The target is a peptidase inhibitor of family I36 from Nonomuraea.

Target sequence: MKIKSKLVAATAIALSTVATVSAQPAAAAVCPTGYVCLQPSAASARPVLVKEGDSRSFSSGLKVGQVSNQTSVAYCVTSTPYSYALSARQAATRAHTVLSVRPGRVCPA

Starting minibinder: SFSFDDKNDTIDIKAEELKNLDDKATLTITGYRLDESGIKTVTSPLPKSVRGKDGVLKIPMKMLRKSVPDADVAKVEVRDSSGQSRSLSININ

Computed backbone of the complex, before any changes:
């Protein structure tokens, strides 16, 4: 019956309505606008959020797989093996250890 | 100190800490990509064209983009003849 096959598709869509509930917190989603997000490499670790304009330091270094700059300003990322400047709306997706983040376009290296 | 001059599109380096900026001084530009540590390095004598007033070096963004055109980030080092240096990085995209 043609109606039953369409209803099967509709029921699959109904299960997908959980998408709004399962719209996972920042762990699977993009970094919120107005923040720098540091995703630790440790399994199940929550992202560290730094509000635009703020600086943050990690005395022992934070091992990350990504730093995402969703602010409107450039950020300086002090890290090993290389420090770098991260423009607005850019992300660095690689394993590295972050010592600090601070607003800035021209960064000490 | 370092700053960016929006009017002239230059990186400004106050080089008073570098006391021996003679003809043997060098400019090194190293290009990195954000997703890898790929390195392309270009070293040259410090161009006279970057020497501004009052001991300020003015490095044009065009110079960085020409030297490392495939990079996301440029590391810039000015080294004097005594071996002292100052380094900075800037996103060039």
């Amino acid at each position: 019956m043609k109606i039953k096959s369409k209803l099967v598709a509709a029921t699959a869509i109904a299960l997908s309505t959980v998408a709004t509930v399962s719209a996972q917190p920042a762990a699977a989603a993009v970094c919120p606008t107005g923040y720098v997000c540091l995703q630790p490499s440790a399994a199940s670790a929550r992202p560290v959020l730094v509000k635009e304009g703020d600086s943050r330091s990690f005395s022992s270094g934070l091992k990350v797989g990504q730093v995402s700059n969703q602010t409107s300003v450039a950020y300086c990322v002090t890290s090993t093996p290389y420090s770098y400047a991260l423009s607005a709306r850019q992300a660095a997706t690689r394993a590295h250890t972050v010592l600090s983040v601070r607003p800035g376009r021209v960064c000490p290296a | 100190s370092f700053s960016f001059d929006d009017k002239n599109d230059t990186i400004d380096i106050k080089a008073e800490e570098l006391k021996n900026l003679d003809d043997k001084a060098t400019l090194t530009i190293t290009g990195y990509r954000l997703d890898e540590s790929g390195i392309k390095t270009v070293t040259s004598p410090l161009p006279k064209s970057v020497r501004g007033k009052d001991g300020v070096l003015k490095i044009p963004m065009k110079m960085l983009r020409k030297s490392v055109p495939d990079a996301d980030v440029a590391k810039v080092e000015v080294r004097d003849s005594s071996g002292q240096s100052r380094s900075l990085s800037i996103n060039i995209n």

All structures and binding effects here are computed, not measured.

What does L88M/S89P/I90V do to the starting design? In one binder strand, Leu88 touches target Val106, Ser89 pairs its backbone with target Cys107, and Ile90 meets target Arg105.

Result: The variant is predicted to bind far worse, with no reliable placement. Proline lacks a backbone NH and may break the strand pairing, though all three changes are suspects.

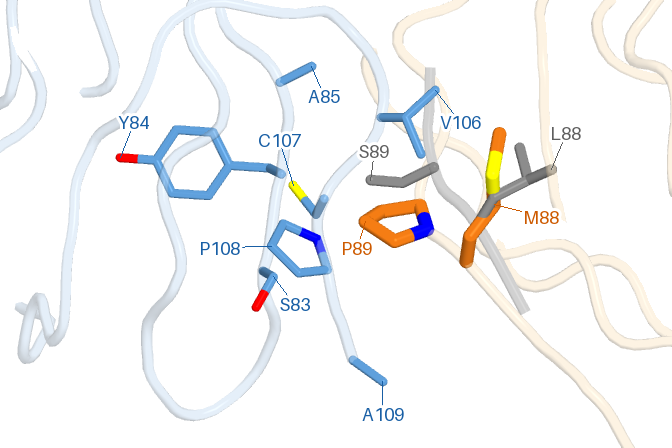
S89P and L88M near target Val106 and Cys107, with old side chains gray, new ones orange and target residues blue. These views use one predicted model apiece and draw its polar contacts as dashes; the text goes by what most predictions agree on, which may be fewer bonds.

What about S44I/L88V? Binder Ser44 has no lasting target contact, while Leu88 rests on target Val106.

Result: The calculation strongly disfavors the pair. Ile44 stays clear, and Val88 adds target Cys107, but binder Leu34, Lys75 and Asn91 each lose a contact. The shorter side chain may reseat the strand.

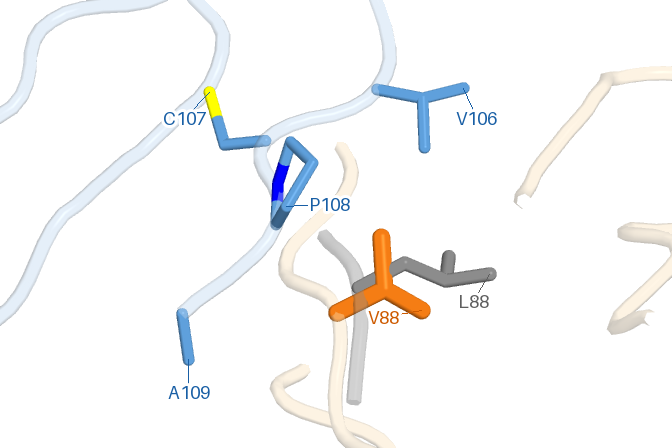
L88V beside target Val106 and Cys107.

How does D35P/S87R/S89V fare? Binder loop residue Asp35 grazes target Thr93 and Arg94, while binder Ser87 and Ser89 pair with the backbones of target Ala109 and Cys107.

Result: Predicted binding is weaker. Pro35 meets target Arg94, and Val89 gains packing, but Arg87 loses the backbone bond, and binder Leu34 leaves target Leu86, Gln90 and Ala92. The losses may outweigh the gains.

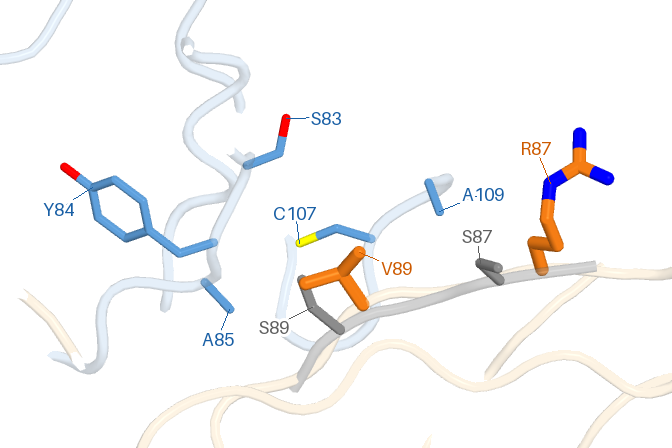
S89V and S87R near target Tyr84, Cys107 and Ala109.

What happens with F4L, where the binder's first strand lays a phenyl ring against target Arg105?

Result: The design is predicted to bind worse. Leu4 touches both Arg105 and Val106 of the target, but binder Ile90 loses Arg105. A flat ring probably suits the arginine better.

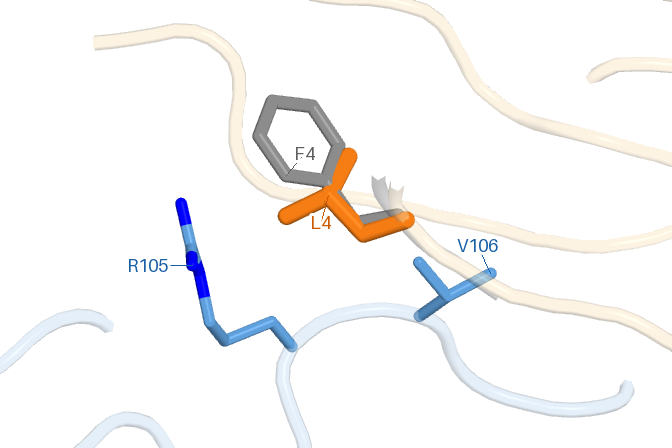
F4L with target Arg105 and Val106.

How about L34K? Binder loop residue Leu34 nestles among target Tyr84, Leu86, Gln90 and Ala92, and its backbone bonds to target Arg94.

Result: This change is predicted to be damaging. The binder shifts, leaving Lys34 merely brushing target Val106, Pro108 and Ala109. The largely nonpolar patch probably accommodates a charge poorly.

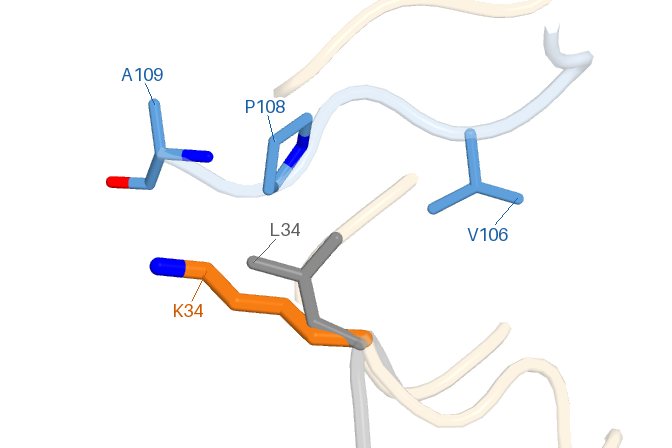
L34K near target Val106, Pro108 and Ala109, with the old binder laid onto the new pose.

What follows from F4W/I11V? Binder Phe4 lies on target Arg105, and Ile11, in the second strand, skims target Val106.

Result: The pair is predicted to bind better and becomes the current lead. Trp4 covers both target residues and makes a backbone hydrogen bond with Arg105, while Val11 remains marginal. The larger ring may help, but neither change is tested alone.

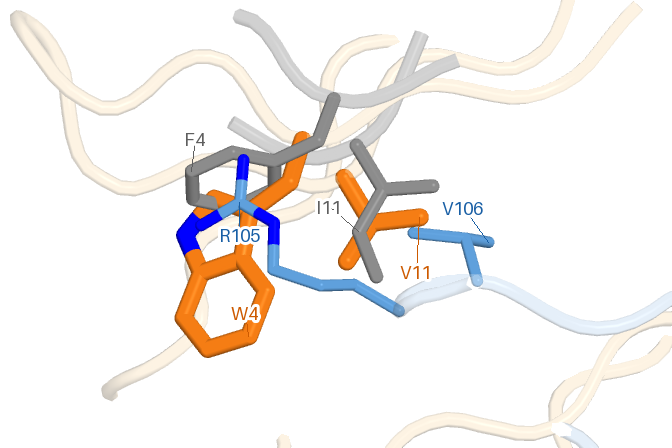
F4W and I11V beside target Arg105 and Val106.

What does S89V do by itself, at the binder position paired with target Cys107?

Result: Tighter binding is predicted, making this the current lead. Val89 keeps the pairing and adds packing on target Tyr84 and Ala109, probably because valine suits both a strand and nonpolar neighbors. The earlier setback involving S89V thus likely came from its companions.

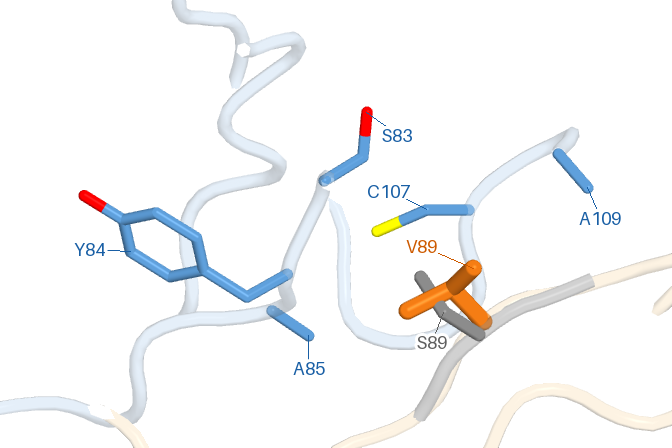
S89V among target Tyr84, Cys107 and Ala109.

Where does F2L/I39L/N91M take us? Binder Phe2 touches target Val106 and Pro108, Ile39 touches target Tyr82, and Asn91 hydrogen-bonds to target Ala85, Ser87 and Gln90.

Result: The set is predicted to be very damaging, and no convincing complex forms. Methionine cannot reproduce asparagine's hydrogen bonds, one plausible cause among three.

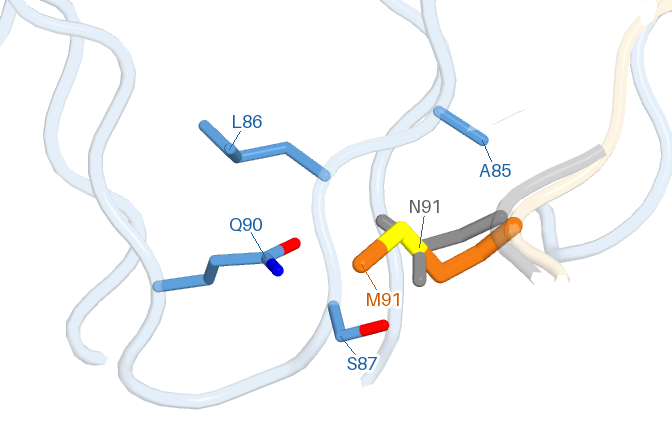
N91M near target Ala85, Ser87 and Gln90, with the variant laid onto the earlier pose.

What of W4F/E36Q/V89Y? Binder Trp4 sits on target Arg105, loop residue Glu36 contacts target Pro81 and Tyr82 and forms a salt bridge with Arg94, and Val89 touches target Tyr84, Cys107 and Ala109.

Result: The calculation favors this trio, now the current lead. Phe4 packs on target Arg105 and Val106, and Gln36 keeps its neighbors without the salt bridge. Tyr89 retains the pairing and also reaches target Ser83, Ala85 and Pro108. That broader coverage may explain the gain, though the trial cannot apportion credit.

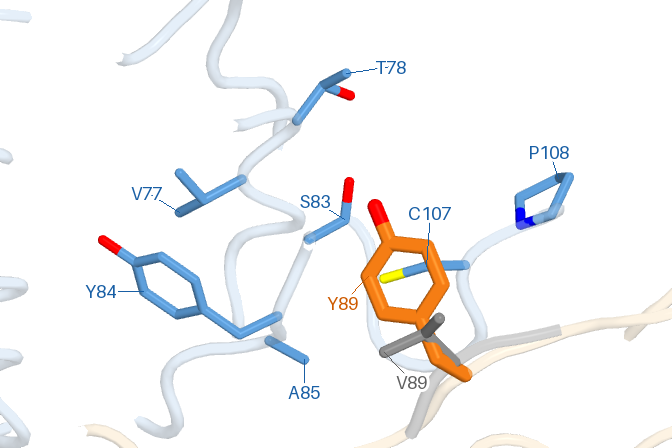
V89Y with target Ser83, Tyr84, Ala85, Cys107 and Pro108.

How does D35Y/Y89N compare? Binder Asp35 hardly reaches target Arg94, whereas Tyr89 spans target Ser83 to Ala85 and Cys107 to Ala109.

Result: Much weaker binding is predicted, and the binder's position is uncertain. Small, polar asparagine probably cannot replace the ring's packing, although Tyr35 may also interfere.

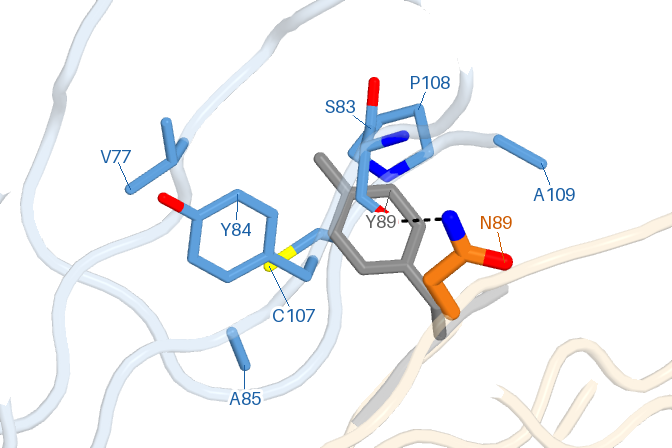
Y89N near target Tyr84 and Cys107.

What does F4Y, one added hydroxyl, do to the binder ring lying on target Arg105 and Val106?

Result: It is disfavored by the calculation. Tyr4 keeps Arg105 but loses Val106, and binder Asp6 loses its salt bridge to Arg105. The hydroxyl may force the ring to reorient.

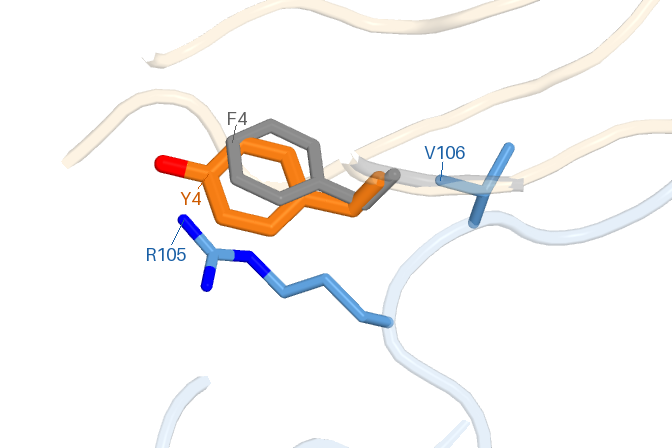
F4Y beside target Arg105 and Val106.

What happens under F2W/Y89E? Binder Phe2 leans on target Val106 and Pro108, and Tyr89 covers the surface around target Tyr84 and Cys107.

Result: This variant is predicted to bind far more weakly, without a dependable pose. Glutamate would put charge on a mostly nonpolar surface, and tryptophan may crowd its site.

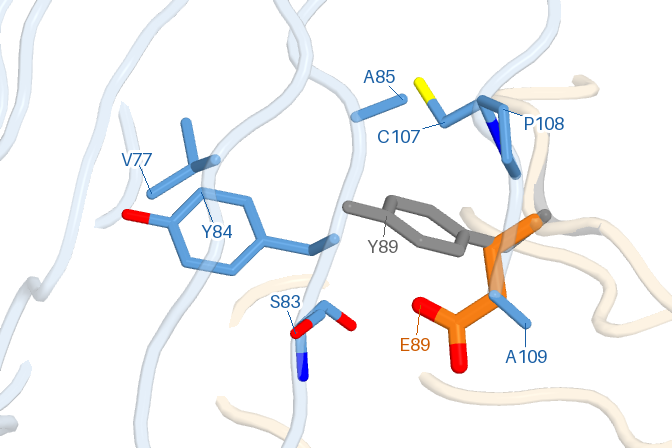
Y89E near target Tyr84 and Cys107, with the variant laid onto the earlier pose.

And L34M/Y89D? Binder Leu34 packs against target Tyr84, Leu86 and Ala92, while Tyr89 also touches Tyr84 and pairs with target Cys107.

Result: Predicted binding is far worse, and the model cannot settle the complex. Short, charged aspartate is a poor strand former and the likelier cause, but Met34 may contribute.

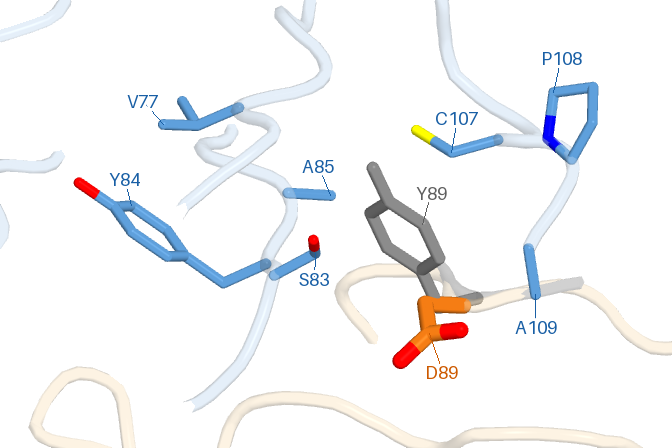
Y89D near target Tyr84 and Cys107, with the variant laid onto the earlier pose.

What comes of N91T? Binder Asn91 hydrogen-bonds to the backbone of target Ala85 and to target Ser87 and Gln90.

Result: The calculation strongly disfavors it. Thr91 packs on target Ala85 and Leu86 but keeps only the bond to Ser87. Its hydroxyl apparently cannot match the amide's reach and multiple partners.

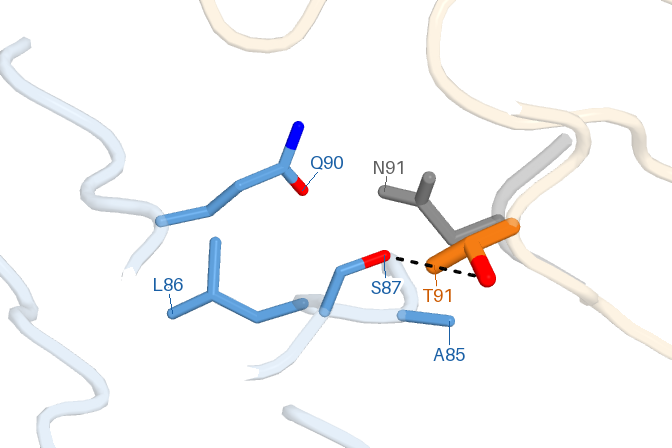
N91T among target Ala85, Leu86, Ser87 and Gln90.

How does L88E behave where binder Leu88 meets target Val106?

Result: It is predicted to be severely damaging. Glu88 touches target Val106, Cys107 and Pro108, but binder Phe2 loses Pro108 and Val11 loses Val106. A charge probably disrupts this hydrophobic cluster.

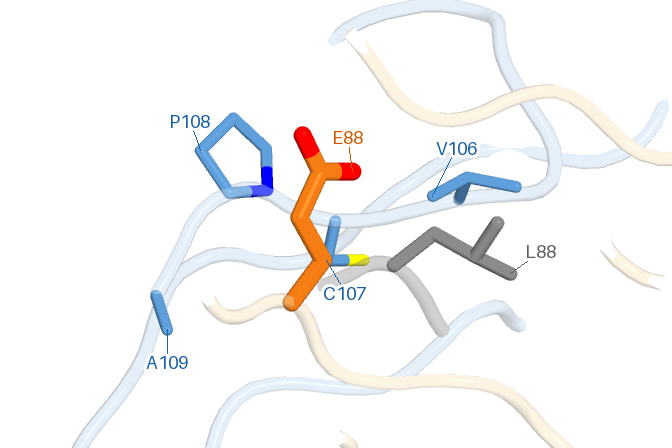
L88E against target Val106, Cys107 and Pro108.

What does Y89F/I90V/N91E bring? Binder Tyr89 lies by target Tyr84 and Cys107, Ile90 touches target Arg105, and Asn91 bonds to target Ala85, Ser87 and Gln90.

Result: The design is predicted to bind much worse, with no trustworthy arrangement. Glutamate's side chain cannot donate hydrogen bonds as asparagine's does, though the other changes may matter too.

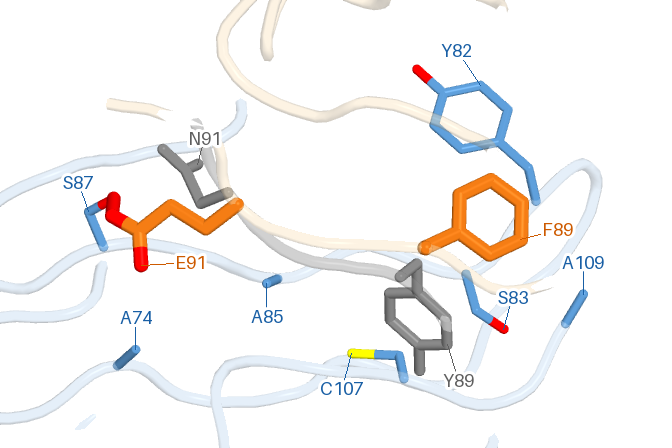
Y89F and N91E near target Ser83, Ala85, Ser87 and Cys107.

The best design overall comes from the W4F/E36Q/V89Y trial. It carries I11V/E36Q/S89Y relative to the start and is predicted to bind far better, with a confidently modelled interface.

Final sequence: SFSFDDKNDTVDIKAEELKNLDDKATLTITGYRLDQSGIKTVTSPLPKSVRGKDGVLKIPMKMLRKSVPDADVAKVEVRDSSGQSRSLYININ

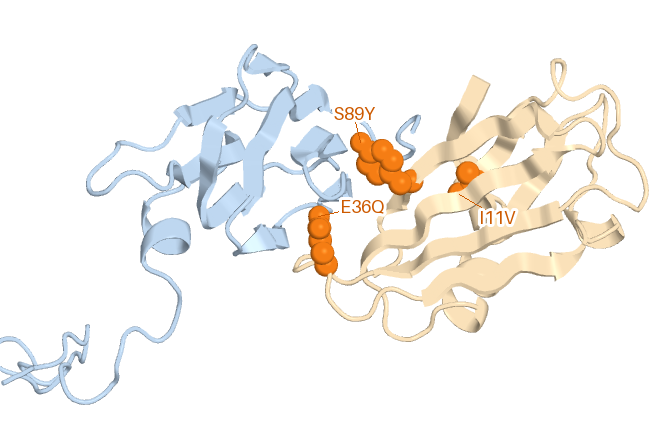
The final complex, with the target pale blue, the binder pale orange and side chains that differ from the start as orange spheres.

So what does this target want? The predictions favor a binder strand whose residues 87 and 89 pair with the backbones of target Ala109 and Cys107. Position 89 should offer nonpolar or aromatic packing around target Tyr84, and position 91 an asparagine for target Ala85, Ser87 and Gln90. Binder Phe2, Phe4 and Leu88 supply hydrophobic cover for target Val106, with Phe4 and Asp6 engaging Arg105. In the binder's loop, Leu34 fits target Tyr84, Leu86 and Ala92, while Gln36 lies by Tyr82 and Arg94.

The predictions argue against charge at binder positions 34 and 88, leucine or tyrosine at 4, and threonine at 91. Proline, asparagine and acidic residues at 89 also look unfavorable, though each is seen only alongside other changes.